Target, a MoaD/ThiS family protein from Bacillota: MEPIKVSVRGHVIKYFPGEQERFEFVSEGPISILDMLKALSVDPLLIMMVNVNGVKQPKTAMLQPGDDVLLFSPPAGG

Starting nanobody, numbered sequentially along the chain: EVQLVESGGGVVQPGGSLRLSCVASRIILSGYMMAWYRQTPGNQRDWLATITRIDLKAYADSVKGRFTVSRDNAKNTVYLQMNSLRPEDTALYYCRDEDFDYWGQGTLVTVSS

Predicted structure:
Amino acid sequence: MEPIKVSVRGHVIKYFPGEQERFEFVSEGPISILDMLKALSVDPLLIMMVNVNGVKQPKTAMLQPGDDVLLFSPPAGG
Amino acid sequence: EVQLVESGGGVVQPGGSLRLSCVASRIILSGYMMAWYRQTPGNQRDWLATITRIDLKAYADSVKGRFTVSRDNAKNTVYLQMNSLRPEDTALYYCRDEDFDYWGQGTLVTVSS
């Protein structure tokens, strides 16, 4: 299975595995961004924007093996 | 009291393979998100891999393609299969319960000629 490549930007990096801004996520089949976040014990409400392969998507979008995912939450400055 | 015990460490030549095991008492590991970390002297513990309760897996860039995390629920055991080992993989390797922050004592892996 080709992994999903995950990049995390902003204040939320600390909530992801190993506090890493980049990691690979392996799923046996299609998985939504929402379900991936739940599996990693990351509160989906912390994620403000999602890009899949460079295209903005809702958190309900399905991910396929090999997808490039960017998860973003701006700094809590607000 | 929960205890996590790592085993399977040892001395191996570069390019070699080892499989580490993490066995738990008092918890059923399939119900928890489990991870492997490693530590060299004077440094923080580095995250390597995570396996979720539904067997989804995440890996650090430094070990992708070389290390594989897995679980055997019948044995209440989590494994780290380490292939293509390099001298920089020399470290004390820890199993961790990510949900409750329990750590094992560590098992030493030395990669040298």

Binding was never measured, and every structure and outcome described here is a computed prediction.

## Candidate 1: Leu56Ile

With Leu56Ile in the binder's CDR2, predicted affinity for the target worsened sharply. Leu56 had rested against target Phe25 and Ser27, whereas the variant could not be placed on the target with confidence. Isoleucine is just as large and hydrophobic but branches closer to the backbone, which suggests that shape mattered at this site. The starting design remained the incumbent.

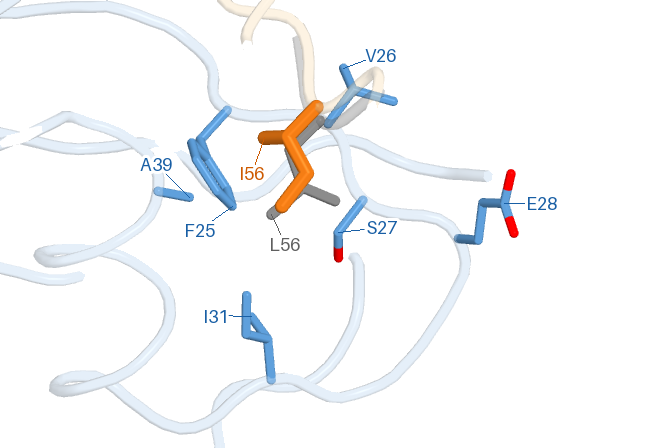
Leu56Ile, with the old side chain in gray, the new one in orange and target residues, including Phe25, Ser27 and Ile31, in blue. Throughout, dashed lines are the polar contacts of just the one model drawn; the discussion ignores those that don't recur across predictions.

## Candidate 2: Met33Phe

In terms of predicted binding, Met33Phe in CDR1 made the binder far inferior to the incumbent. Met33 had packed against target Leu40, and no reliable pose emerged once it was replaced. A rigid aromatic ring may have been unable to fit where the flexible methionine chain did.

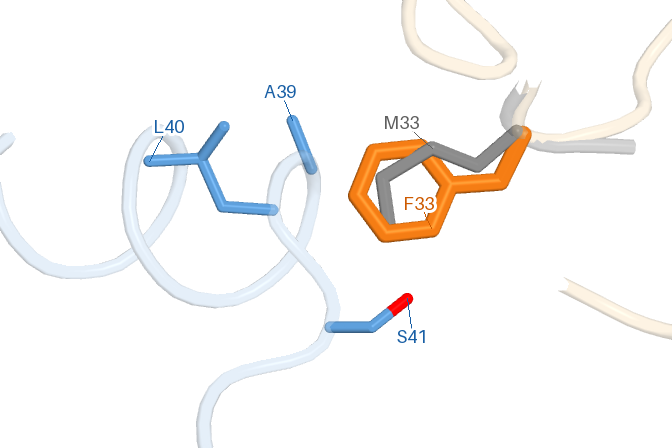
Met33Phe, overlaid on the incumbent's pose, beside target Ala39, Leu40 and Ser41.

## Candidate 3: Met33Ile

According to the structural model, Met33Ile decreased binding to the target. The loss was milder than with phenylalanine, but the binder's placement was again too uncertain to show a contact with target Leu40. Since both replacements were hydrophobic, methionine's advantage probably lay in its slender, unbranched chain.

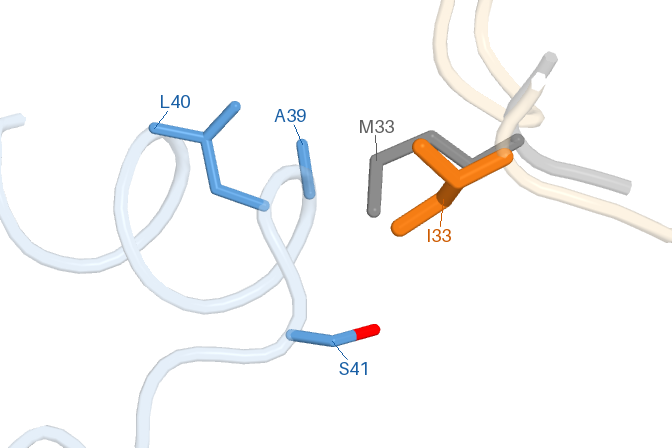
Met33Ile with target Ala39, Leu40 and Ser41.

## Candidate 4: Leu56Asp

Under Leu56Asp, computed affinity went down steeply. The leucine's packing against target Phe25 and Ser27 gave way to a poorly defined complex. A carboxylate is costly to remove from water and makes a poor partner for the face of a phenyl ring, which could account for the loss.

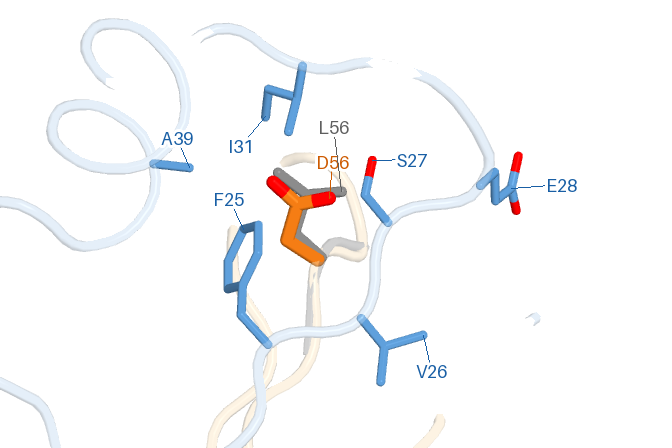
Leu56Asp, superimposed on the incumbent's pose, near target Phe25, Ser27 and Glu28.

## Candidate 5: Thr50Tyr

Once Thr50Tyr was introduced in CDR2, the nanobody was predicted to be a much weaker binder. Thr50 had only grazed target Pro17, and the tyrosine variant had no dependable pose. A light contact need not mean spare room, and the large ring may have crowded the target or neighbouring binder side chains.

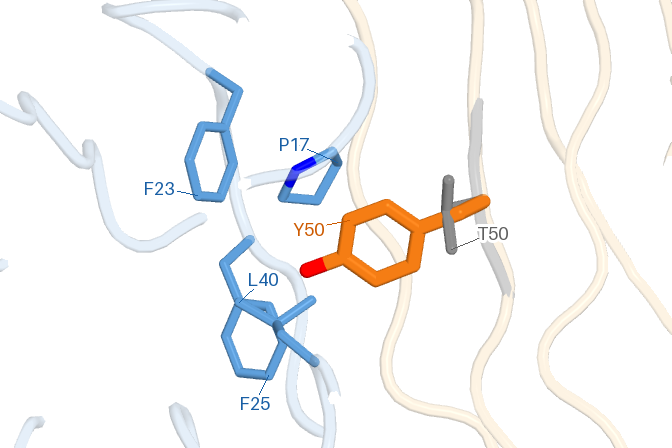
Thr50Tyr, overlaid on the incumbent's pose, with target Pro17, Phe23, Phe25 and Leu40.

## Candidate 6: Asp99Asn

The next substitution was Asp99Asn in CDR3, and predicted affinity worsened. Asp99 had made marginal contact with target Ser41, while the variant's position on the target was uncertain. Asparagine keeps the size but removes the charge, so the charge may have contributed, although so faint a contact did not explain how.

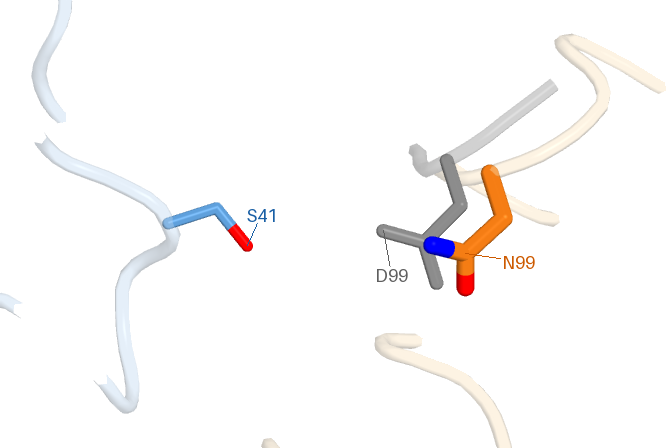
Asp99Asn beside target Ser41.

## Candidate 7: Ile54Thr

For binding the target, Ile54Thr in CDR2 was predicted to make the binder far superior to the incumbent. Ile54 had packed against target Ala39, which the smaller threonine only brushed, so closer packing here could not explain the gain. A small polar side chain may have suited a partly exposed position, or helped the loop settle. This candidate became the incumbent, and Thr54 was carried forward.

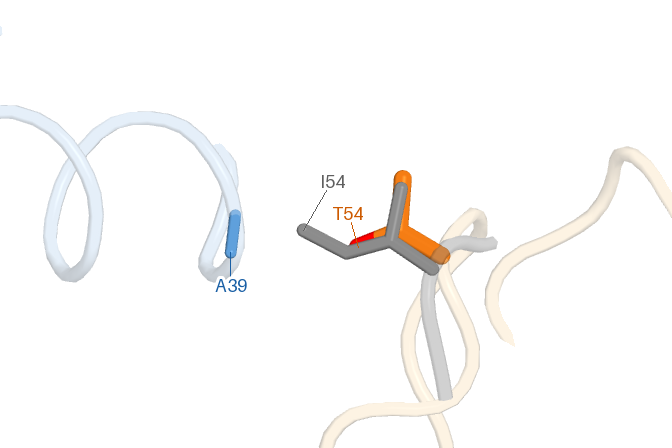
Ile54Thr beside target Ala39.

## Candidate 8: Tyr59Glu

The model indicated that Tyr59Glu in CDR2 greatly decreased binding. Tyr59 had formed a backbone-to-backbone hydrogen bond with target Glu24 and lain against target Val26, but the variant found no convincing pose. Glutamate retains the same backbone groups, so the likelier causes were the loss of aromatic packing and a new negative charge near target Glu24.

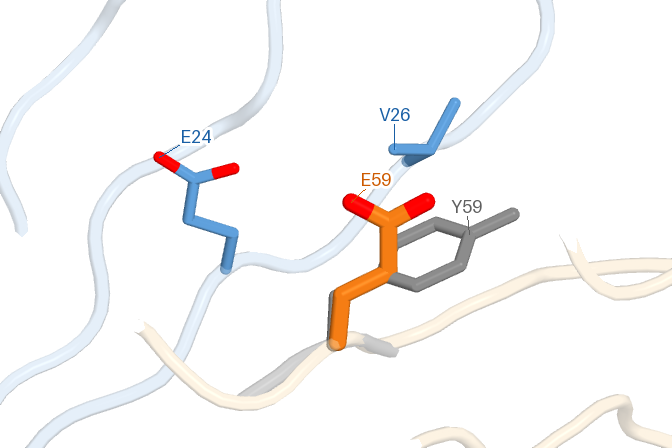
Tyr59Glu, superimposed on the incumbent's pose, with target Glu24 and Val26.

## Candidate 9: Arg53Asn

Under Arg53Asn in CDR2, expected affinity fell a long way. In the incumbent, Arg53 had made a hydrogen bond to target Ser41. With asparagine, the arrangement of the complex became uncertain. Asparagine can also form hydrogen bonds, so arginine's reach or positive charge was perhaps what counted.

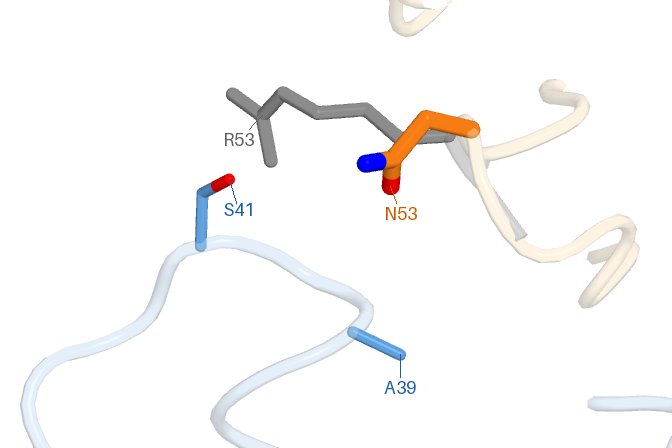
Arg53Asn, overlaid on the incumbent's pose, near target Ala39 and Ser41.

## Candidate 10: Leu56Arg

With Leu56Arg in place, the design became a far weaker binder in the prediction. No trustworthy pose replaced the one in which leucine met target Phe25 and Ser27. Both charges and a leucine isomer had now fared badly here, consistent with a site that needed a nonpolar side chain of leucine's particular shape.

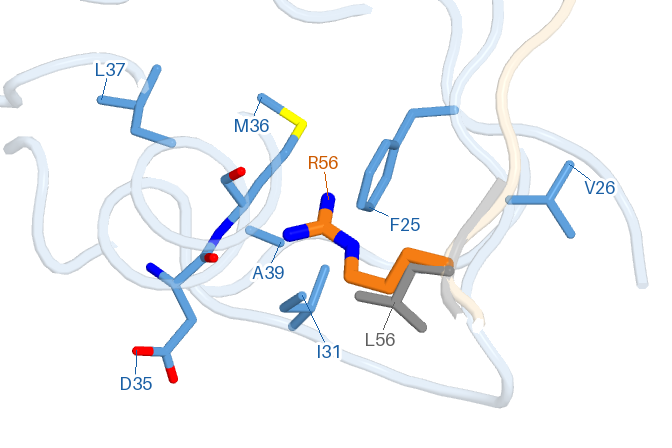
Leu56Arg, superimposed on the incumbent's pose, among target Phe25, Ile31, Asp35 and Met36.

## Candidate 11: Lys57Gln

Lys57Gln was tried in CDR2, and predicted affinity was roughly maintained. Glutamine kept the lysine's main-chain hydrogen bond with target Val26 and added packing against that residue, while binder Ala58 gained contact with target Pro17. These additions brought no clear benefit, suggesting that the position worked mainly through its backbone. The incumbent kept Lys57.

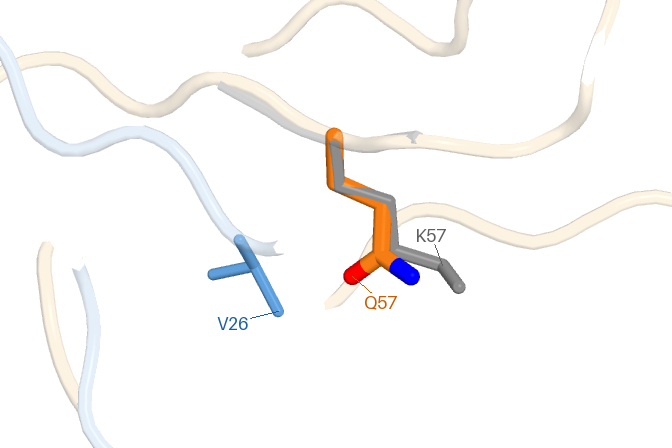
Lys57Gln beside target Val26.

## Candidate 12: Phe100Asn

In terms of modelled binding, Phe100Asn in CDR3 made the binder superior to the incumbent. Neither residue touched the target consistently, so the contacts did not explain the result. An indirect effect on the conformation of CDR3 was one possibility. The new incumbent carried Asn100 together with Thr54.

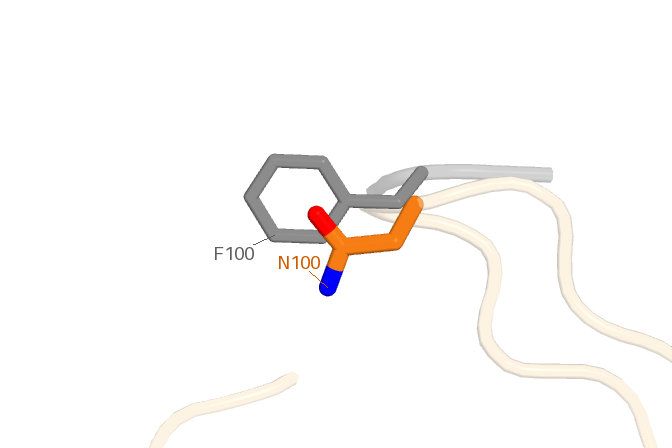
Phe100Asn, with no target residue near enough to be drawn.

## Candidate 13: Arg53Leu

According to the prediction, Arg53Leu strongly decreased binding. Arginine had hydrogen-bonded to target Ser41, and the leucine variant could not be positioned reliably. Leucine's side chain offers neither a hydrogen-bond donor nor a charge. Taken with the asparagine result, this pointed to a need for a long, polar and possibly charged residue.

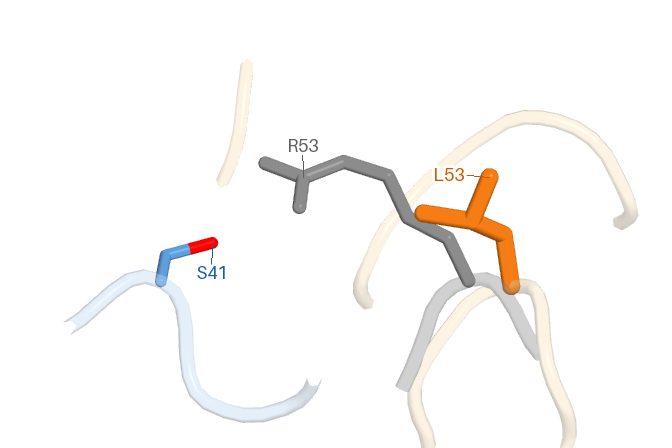
Arg53Leu, overlaid on the incumbent's pose, beside target Ser41.

## Candidate 14: Thr52Val

Under Thr52Val in CDR2, computed affinity dropped sharply. Valine packed against target Ala39 as threonine had, but the neighbouring binder Arg53 lost its hydrogen bond to target Ser41. The substitution exchanges a hydroxyl for a methyl with little change in shape, so the hydroxyl may have helped hold the loop in a form that presented Arg53 to the target.

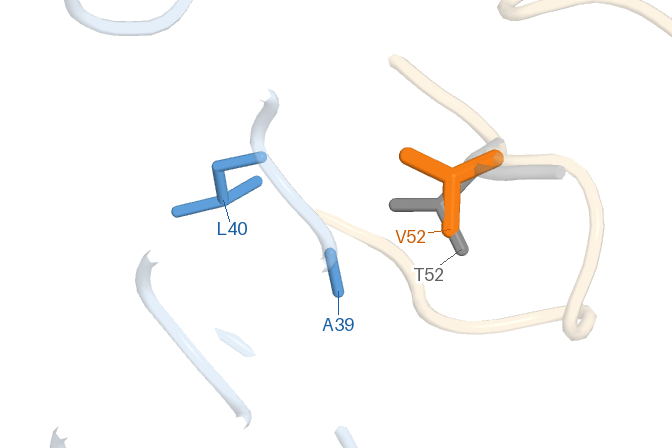
Thr52Val with target Ala39 and Leu40.

## Candidate 15: Tyr59Trp

Once Tyr59Trp was introduced, the binder was predicted to be neither appreciably tighter nor weaker. Tryptophan preserved the backbone hydrogen bond with target Glu24 and the contact with Val26, and extended its packing to target Pro3, Glu24 and Phe25. Elsewhere, binder Leu56 traded its contact with target Ser27 for one with Met36, and binder Asp55 came close to the similarly charged target Glu28. That repulsion and rearrangement may have offset the broader packing. Tyr59 stayed in the incumbent.

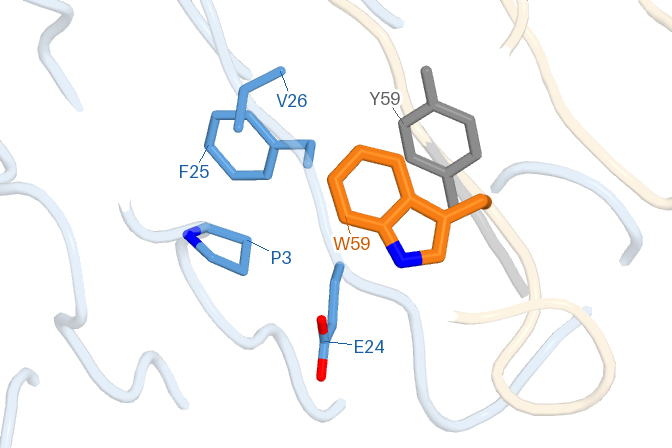
Tyr59Trp with target Pro3, Glu24, Phe25 and Val26.

## Candidate 16: Thr54Val

With Thr54Val, predicted affinity worsened greatly. Both side chains made only glancing contact with target Ala39, so that contact did not distinguish them. Valine is nearly threonine's size, however, and threonine had now outperformed both valine and isoleucine. Its advantage therefore seemed to come from the hydroxyl more than from reduced bulk.

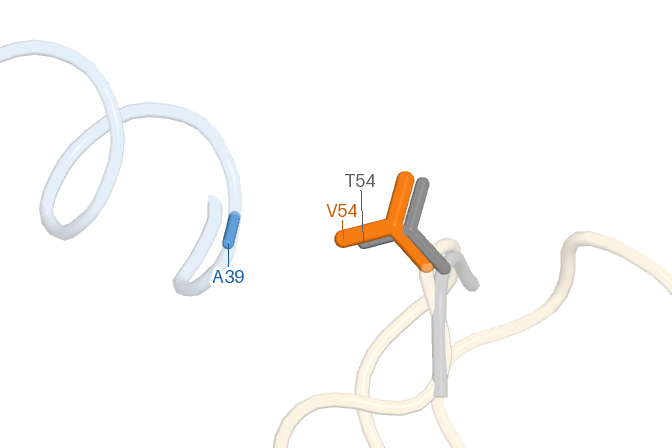
Thr54Val beside target Ala39.

## Candidate 17: Arg53Ile

As a binder of the target, the Arg53Ile variant was expected to be far inferior to the incumbent. The side chain that had hydrogen-bonded to target Ser41 was gone, and no well-defined pose remained. Like asparagine and leucine, isoleucine is shorter than arginine and uncharged, so these candidates could not separate the roles of reach and charge.

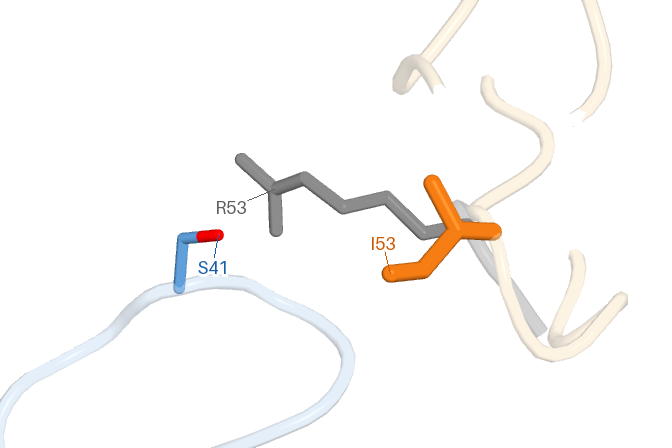
Arg53Ile, superimposed on the incumbent's pose, beside target Ser41.

## The final design and the target's preferences

The best design overall was candidate 12, which carried Ile54Thr and Phe100Asn. It had a confidently modelled interface and was predicted to bind far better than the starting nanobody.

Final sequence: EVQLVESGGGVVQPGGSLRLSCVASRIILSGYMMAWYRQTPGNQRDWLATITRTDLKAYADSVKGRFTVSRDNAKNTVYLQMNSLRPEDTALYYCRDEDNDYWGQGTLVTVSS

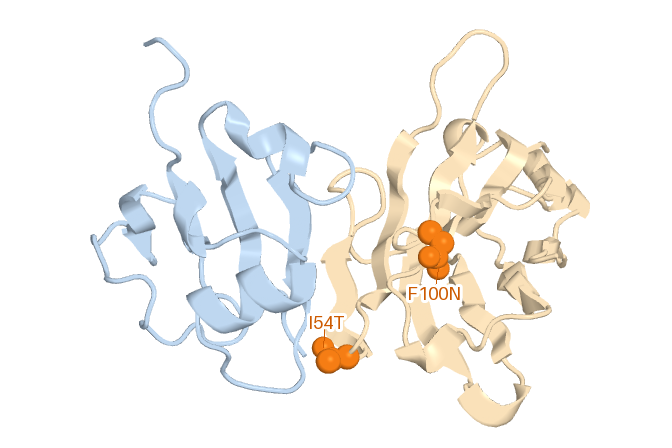
The whole final complex, with the target in pale blue, the binder in pale orange and the substituted side chains Thr54 and Asn100 as orange spheres.

The predictions favored a binder whose CDR2 paired with a target strand, through backbone hydrogen bonds from binder Lys57 to target Val26 and from binder Tyr59 to target Glu24. Position 57 accepted glutamine as well as lysine. Position 59 appeared to need an aromatic ring, tolerating tryptophan but not glutamate. At neither position did added contacts bring a clear gain.

Around this pairing, the predictions favored specific nonpolar shapes: binder Leu56 against target Phe25 and Ser27, and binder Met33 against target Leu40. Near target Ala39 and Ser41 they favored a polar stretch of the binder, with Arg53 making the hydrogen bond and threonines at 52 and 54. In CDR3, aspartate was preferred to asparagine at 99, and asparagine to phenylalanine at 100, for reasons the contacts left open.

The remaining interface positions were never varied. Binder Trp47 lay against target Pro17, Gly18, Gln20 and Phe23, and binder Ala58 also met target Phe23. Binder Lys64 formed a salt bridge with target Glu24, which also had the negative charge of binder Asp61 close by.

The predictions argued against replacing binder Arg53, placing charge or isoleucine at 56, using a ring or a branched chain at 33, adding tyrosine's bulk at 50, and removing the hydroxyl at 52 or 54. Even substitutions as conservative as leucine to isoleucine and threonine to valine carried large predicted costs against this target.